# Side-chain replacements in a minibinder against KDM4B

The target was the JmjC domain of human lysine-specific demethylase 4B (KDM4B).

Target sequence: VAQWNIGSLRTILDMVERECGTIIEGVNTPYLYFGMWKTTFAWHTEDMDLYSINYLHFGEPKSWYAIPPEHGKRLERLAIGFFPGSSQGCDAFLRHKMTLISPIILKKYGIPFSRITQEAGEFMITFPYGYHAGFNHGFNCAESTNFATLRWIDYGKVATQCTC

Starting binder sequence: MKKRKVSILITIYLAGNTIFIRSNNPDGAEILQAIFEGFERAEKEGKYTAEDKAERIDQALLELLESRPDPEDIDVFIVIKKLEEN

In silico complex, binder last:
């Protein structure tokens, strides 16, 4: 079984990103995440509504909830209703990554979503303006980066930014 | 020494515009290379859906795994599955 480290994955990402004519260099900054048992990440889209790719290097699984981009505005409206104080302080308060909304609530209000459990050695790719959230089942290490294509540019032009 | 047959199973899950790739392949570099190759092919052909991109990732994976410099007895199975919402 191959043993992955951050240097190996980053080197591969550097080579691939330079060879793809539709992938825009300069937005691909690898981030290393260490998960702890039952730690969560709140609902968000990526900065500038970029694509992301996430590789789980080792450890316990990471579970994800993902909302199709065409329904992202519905999540935003729901969040404003549940957290009106937060929305008064910032036009894009979900970017603060502090808002947890359970799947039970999403189902109650008819917001479509999928659940995906990522195991070590697996990749997860999110598309522009794709809201996602989740949790770690235990200790793990993941690496992620954002990337763009030419088609992403229109998403970047209209991406809502934090004002505070 | 007996040669052992190697089976590689790759499942590409589609959840709206999210792609998730599960693989028993120990070399993540090949998966990563195929992901970006598939995205590139799809974009150049004017194909922009997650489904279109998954199809090109599938193609790129097969080509890459079959072109390995060390001959191995490898069975490659690639499946694309759409996940149900809610």
């Amino acid at each position: 079984v191959a043993q992955w480290n951050i240097g190996s994955l980053r080197t591969i990402l550097d080579m691939v990103e330079r060879e793809c004519g539709t992938i825009i260099e300069g937005v691909n900054t690898p981030y290393l995440y260490f998960g702890m048992w039952k730690t969560t990440f709140a609902w968000h889209t990526e900065d500038m509504d970029l694509y992301s790719i996430n590789y789980l290097h080792f450890g316990e699984p990471k579970s994800w909830y993902a909302i199709p981009p065409e329904h992202g505005k519905r999540l935003e409206r729901l969040a404003i209703g549940f957290f009106p104080g937060s929305s008064q302080g910032c036009d894009a308060f979900l970017r603060h990554k502090m808002t947890l909304i359970s799947p039970i609530i999403l189902k109650k209000y008819g917001i479509p979503f999928s659940r995906i459990t990522q195991e070590a050695g697996e990749f997860m790719i999110t598309f522009p303006y794709g809201y996602h959230a989740g949790f770690n089942h235990g200790f793990n290490c993941a690496e992620s980066t954002n990337f763009a294509t030419l088609r992403w540019i229109d998403y970047g032009k209209v991406a809502t930014q934090c004002t505070c | 020494m007996k040669k052992r047959k190697v089976s590689i199973l790759i499942t590409i899950y589609l959840a709206g515009n999210t792609i998730f790739i599960r693989s028993n392949n120990p070399d993540g570099a090949e998966i990563l290379q195929a992901i970006f190759e598939g995205f590139e092919r799809a974009e150049k052909e004017g194909k922009y859906t997650a489904e279109d991109k998954a199809e090109r990732i599938d193609q790129a994976l097969l080509e890459l795994l079959e072109s390995r410099p060390d001959p191995e007895d490898i069975d490659v199975f690639i499946v694309i599955k759409k996940l149900e919402e809610n």

All structures and binding effects described here were predicted computationally, and none was measured.

## A50→V + K53→I

The mutant A50→V + K53→I outperformed the starting design in silico and became the parent sequence. Both positions, in the binder's second helix, lay against the target's loop residue F127 before and after. Branched hydrocarbon side chains probably covered that ring better, though neither replacement was tested alone. Binder E43 also gained a hydrogen bond to the backbone of target L150.

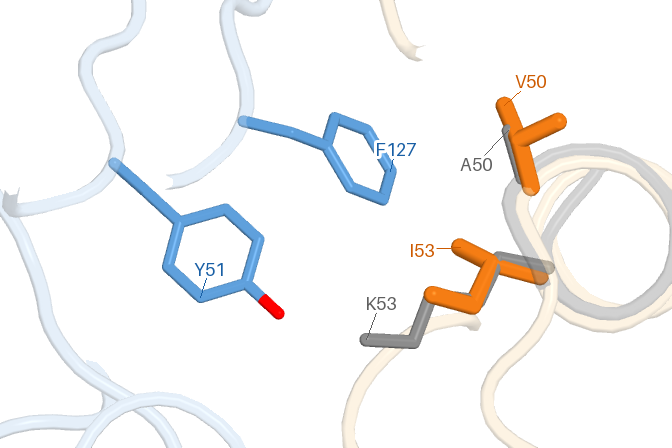
A50→V + K53→I near target Y51 and F127, with old side chains gray, new ones orange and target residues blue. Here and below, any dashes link polar atoms that lie close in one sampled model; the description keeps to bonds found in a majority of the models.

## F36→L + E85→R

With F36→L + E85→R, the modelled interaction became much weaker than the parent sequence's. In the binder's first helix, F36 had reached target strand residues I53 and F147, whereas leucine met only target V16. Position 85, in the binder's tail, was peripheral with either side chain, so the lost aromatic packing was the likelier cause.

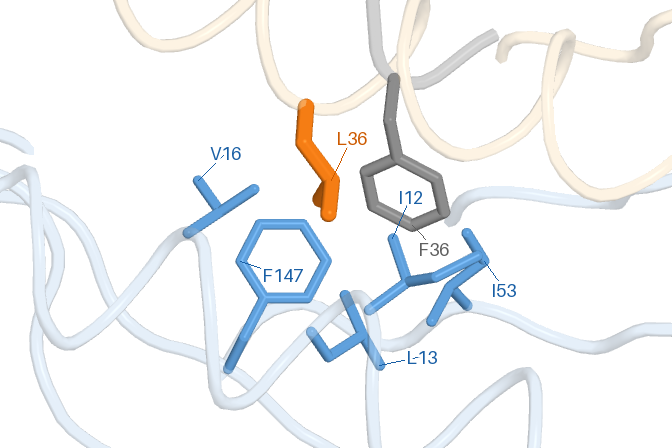
F36→L beside target I12, L13, V16, I53 and F147.

## F20→S + E85→M

F20→S + E85→M left the modelled interaction about the same, and the parent sequence was kept. On the binder's second strand, serine gave up phenylalanine's contacts with target I116, Q118 and E122, retained M124 and hydrogen-bonded to the F123 backbone. Methionine settled against target P68, P112 and F113. Gains may have offset losses, or both positions may have been tolerant.

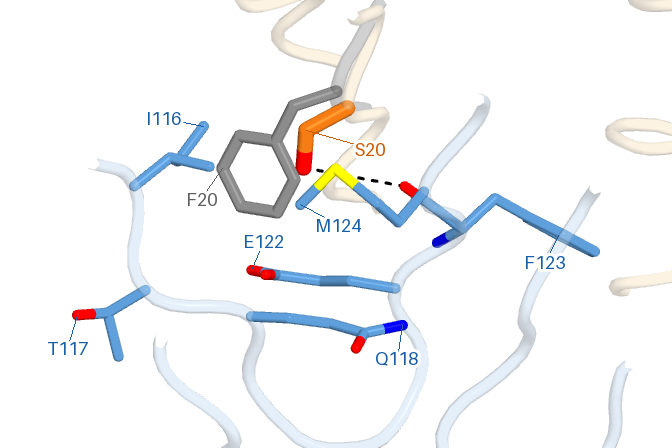
F20→S near target I116, E122, F123 and M124.

## I19→T + V50→F

The mutant I19→T + V50→F underperformed badly in silico, with no reliable bound arrangement. Binder I19 had paired its backbone with target I125 and packed against I125 and F127, while binder V50 also touched F127. Threonine brought a hydroxyl to a hydrophobic site and phenylalanine may have crowded it; either could have been responsible.

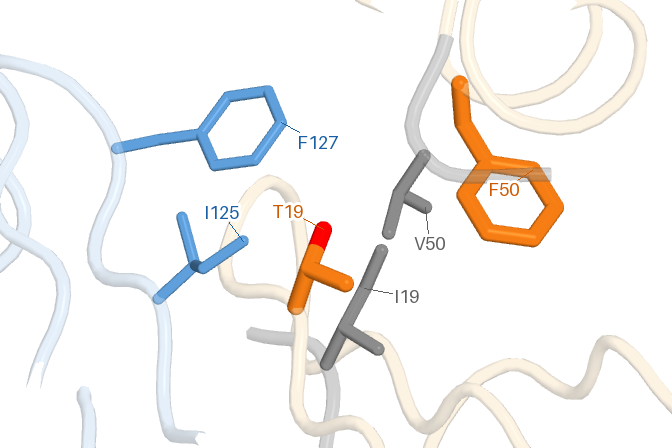
I19→T + V50→F at target I125 and F127.

## N17→F + L32→W

The modelled interaction also weakened sharply with N17→F + L32→W, and its geometry became uncertain. In the parent sequence, loop residue N17 had touched target P69 and formed a backbone hydrogen bond with F127. L32, in the first helix, had rested on target L9 and F123. One or both aromatic replacements may have been too bulky.

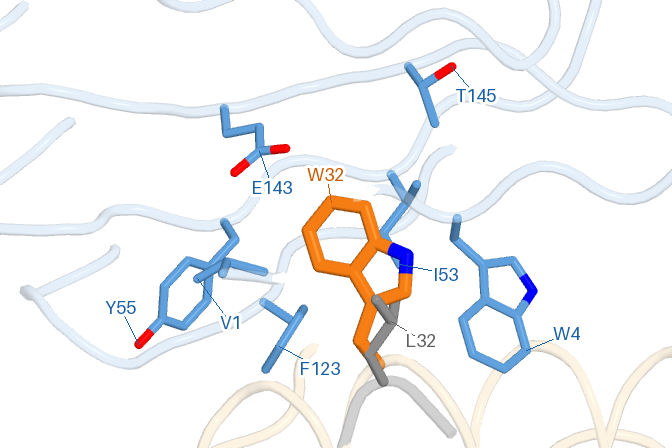
L32→W among target residues including I53, Y55 and F123.

## G16→I

G16→I fell far short of the parent sequence in silico. This binder loop glycine had only grazed target P68; isoleucine packed against it, but binder N86 lost contacts with target I111 and P112. Glycine can adopt backbone angles that a β-branched residue resists, so the loop's shape may have mattered more than added hydrophobic contact.

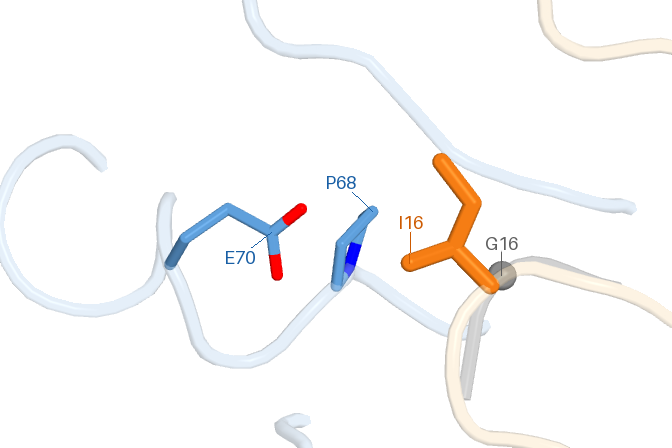
G16→I next to target P68 and E70.

## N17→E

N17→E strengthened the modelled interaction and was carried forward. Glutamate preserved the loop's packing on target P69 and F127 and its backbone hydrogen bond to F127. It added a salt bridge with target R151, while approaching the like-charged E70. The salt bridge may have helped, but losing asparagine could itself have contributed.

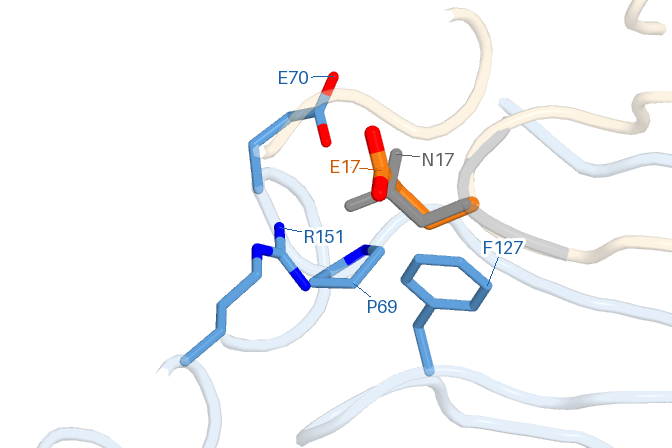
N17→E with target P69, E70, F127 and R151.

## E17→D

The mutant E17→D performed on a par with the parent sequence in silico and was not adopted. The shorter acid still reached target R151, touched P69 and F127, and sat near E70. The backbone hydrogen bond to F127 disappeared, suggesting that neither this bond nor the acid's exact length was critical.

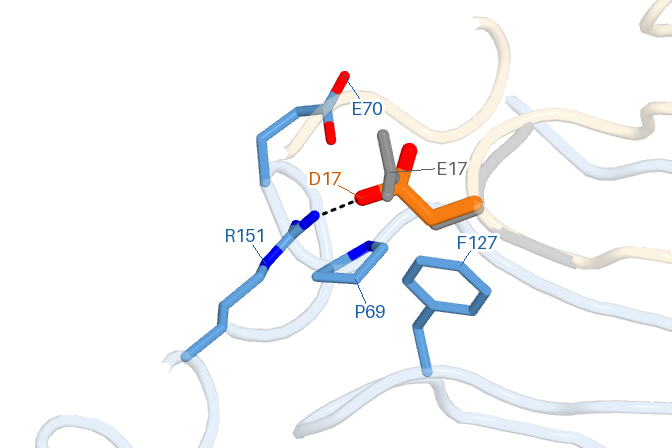
E17→D with target P69, E70, F127 and R151.

## E43→V

Under E43→V, the modelled interaction became far weaker, and no convincing complex emerged. From the binder's first helix, E43 had packed against target L150 and hydrogen-bonded to its backbone. Valine is shorter, has no side-chain hydrogen-bonding group and suits helices less well, so this single replacement probably removed a polar anchor.

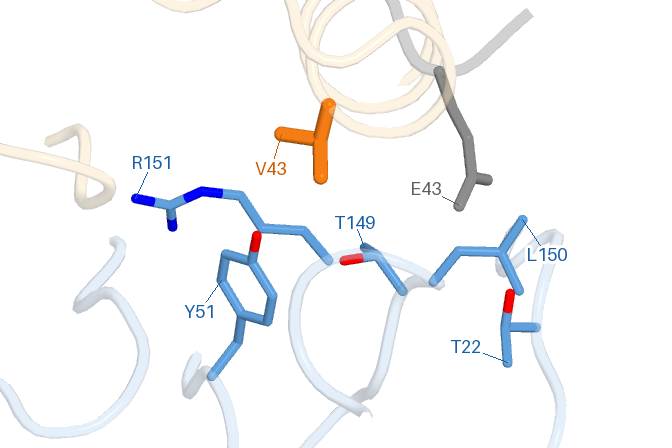
E43→V laid onto the parent sequence's pose, near target T149, L150 and R151.

## I19→F + F36→N

I19→F + F36→N greatly underperformed the parent sequence in silico, leaving the binder's placement unresolved. Phenylalanine added bulk where binder I19 had fitted against target I125 and F127. Asparagine put a small polar group where binder F36 had covered target V16, E19, I53 and F147. Both positions had already figured in large losses, but never alone.

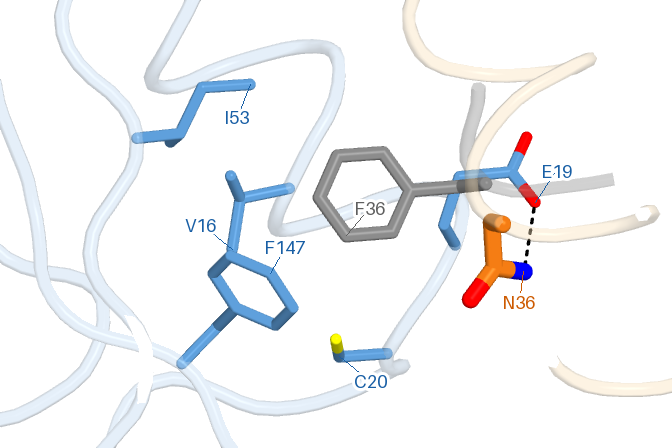
F36→N facing target V16, E19, I53 and F147.

## Q33→I + F39→V

A large weakening of the modelled interaction followed Q33→I + F39→V, again without a trustworthy complex. Within the binder's first helix, Q33 had merely brushed target M15 and E19, whereas F39 had nestled among target Y51, I125, F127 and F147. Valine probably underfilled this largely aromatic patch, although adding β-branched residues could also have destabilized the helix.

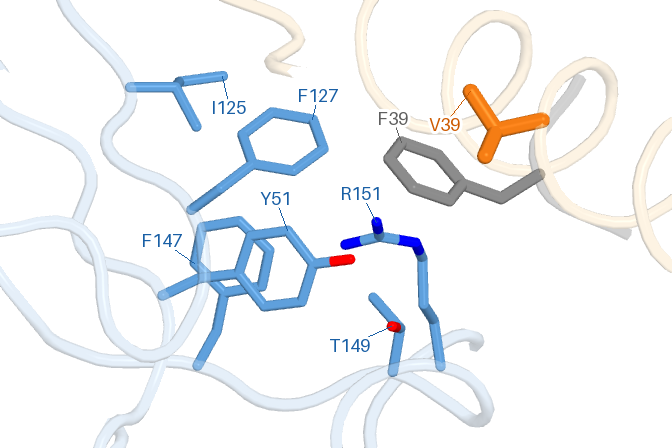
F39→V beside target Y51, I125, F127 and F147.

## E17→G

E17→G outperformed the parent sequence in silico and took its place. Glycine made only faint contact with target P68, P69 and F127, so the R151 salt bridge proved dispensable, and the contacts alone did not explain the gain. Relief of repulsion from target E70, or greater freedom in the binder's loop, might have outweighed the losses.

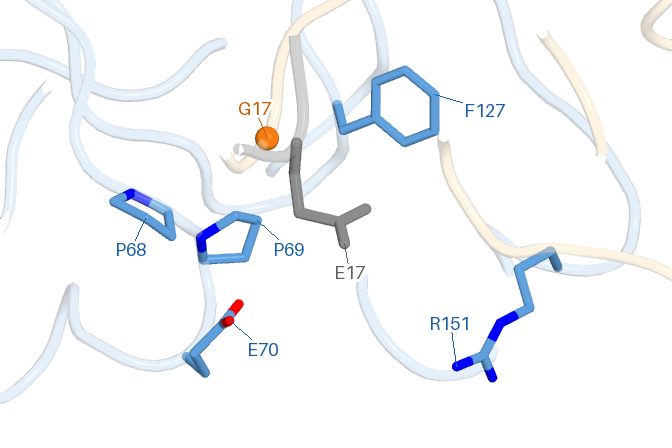
E17→G near target P69, E70, F127 and R151.

## F20→K + G28→A

The modelled interaction grew stronger with F20→K + G28→A, and both replacements entered the parent sequence. Lysine kept phenylalanine's packing on target I116, E122 and M124, added a salt bridge with E122, and hydrogen-bonded to the T117 backbone as binder R22 let go of it. In the first helix, G28 had hardly reached target I12 and F123, while alanine packed on Y55 and F123. Charge pairing, added packing and alanine's helix preference were all plausible contributors that this mutant could not separate.

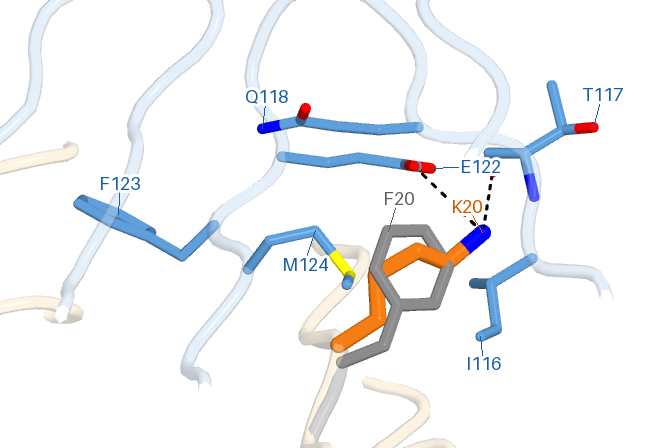
F20→K with target I116, T117, E122 and M124.

## T18→I

T18→I made no clear difference in silico, so threonine stayed. On the binder's second strand, isoleucine retained contact with target M124 and T126 and extended to A66 and I116. However, binder A15 lost its packing on target I116, and binder G16 its hydrogen bond to target S114. The interface seemed to have traded contacts without net benefit.

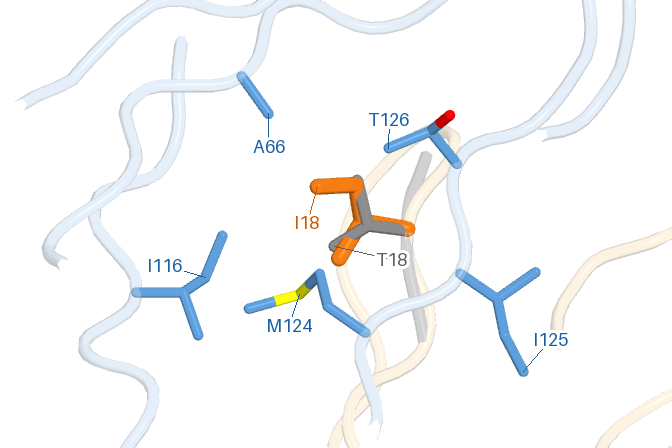
T18→I against target A66, I116, M124 and T126.

## E85→K

With E85→K, the modelled interaction was essentially unchanged, and the parent sequence stood. Like glutamate, lysine in the binder's tail only skimmed target P112, F113 and S114. Tolerance of this charge reversal supported the inference that F36→L had caused the loss when paired with E85→R.

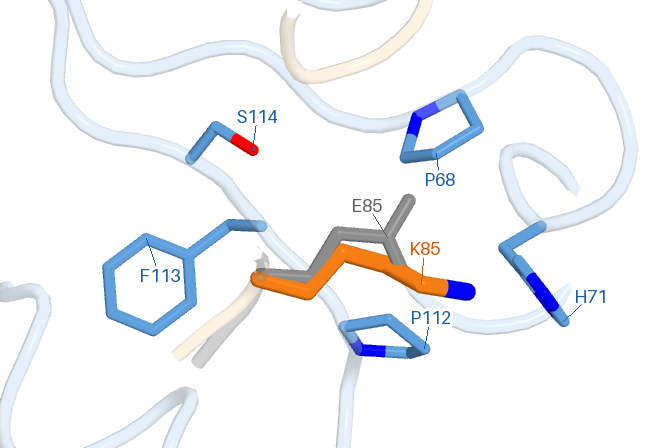
E85→K near target P68, P112, F113 and S114.

## The best design and what the predictions favored

The best design carried N17→G + F20→K + G28→A + A50→V + K53→I. It far outperformed the starting design in silico, and its interface was predicted with confidence.

Final binder sequence: MKKRKVSILITIYLAGGTIKIRSNNPDAAEILQAIFEGFERAEKEGKYTVEDIAERIDQALLELLESRPDPEDIDVFIVIKKLEEN

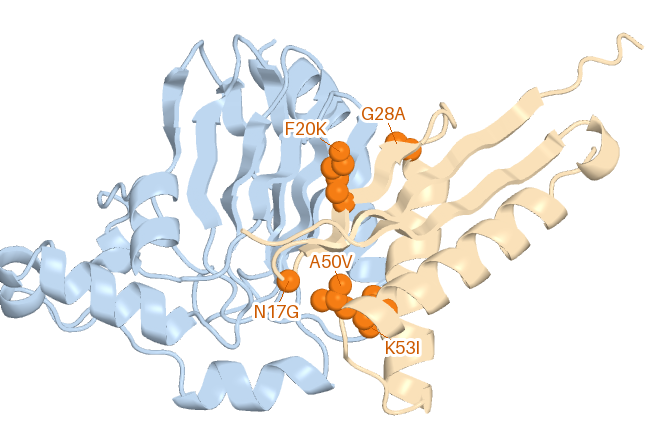
The whole final complex, with the target pale blue, the binder pale orange and side chains that differ from the start as orange spheres.

The predictions favored a binder strand paired with the target's, through backbone hydrogen bonds from binder I19 and I21 to target I125 and F123. Alongside it, binder L32, I35, F36 and F39 covered a hydrophobic face that included target I53, F123, I125 and F147. Aromatic rings at binder 36 and 39 and medium-sized aliphatic side chains at 19 and 32 appeared best retained, although this evidence came from double mutants. Binder V50 and I53 supplied branched hydrophobic cover for target F127.

At the edges, the predictions favored glutamate at binder 43 for the target L150 backbone, and glycine at binder 16 and 17. Lysine at binder 20, facing target E122, was favored together with alanine at 28, facing target Y55 and F123. Binder positions 18 and 85 offered no clear gain from the replacements tried.

The clearest choices to avoid were isoleucine at binder 16 and valine at 43, each enough to weaken predicted binding greatly. The double mutants also argued against shrinking binder F36 or F39, making I19 polar, or placing aromatic bulk at 17, 19, 32 or 50.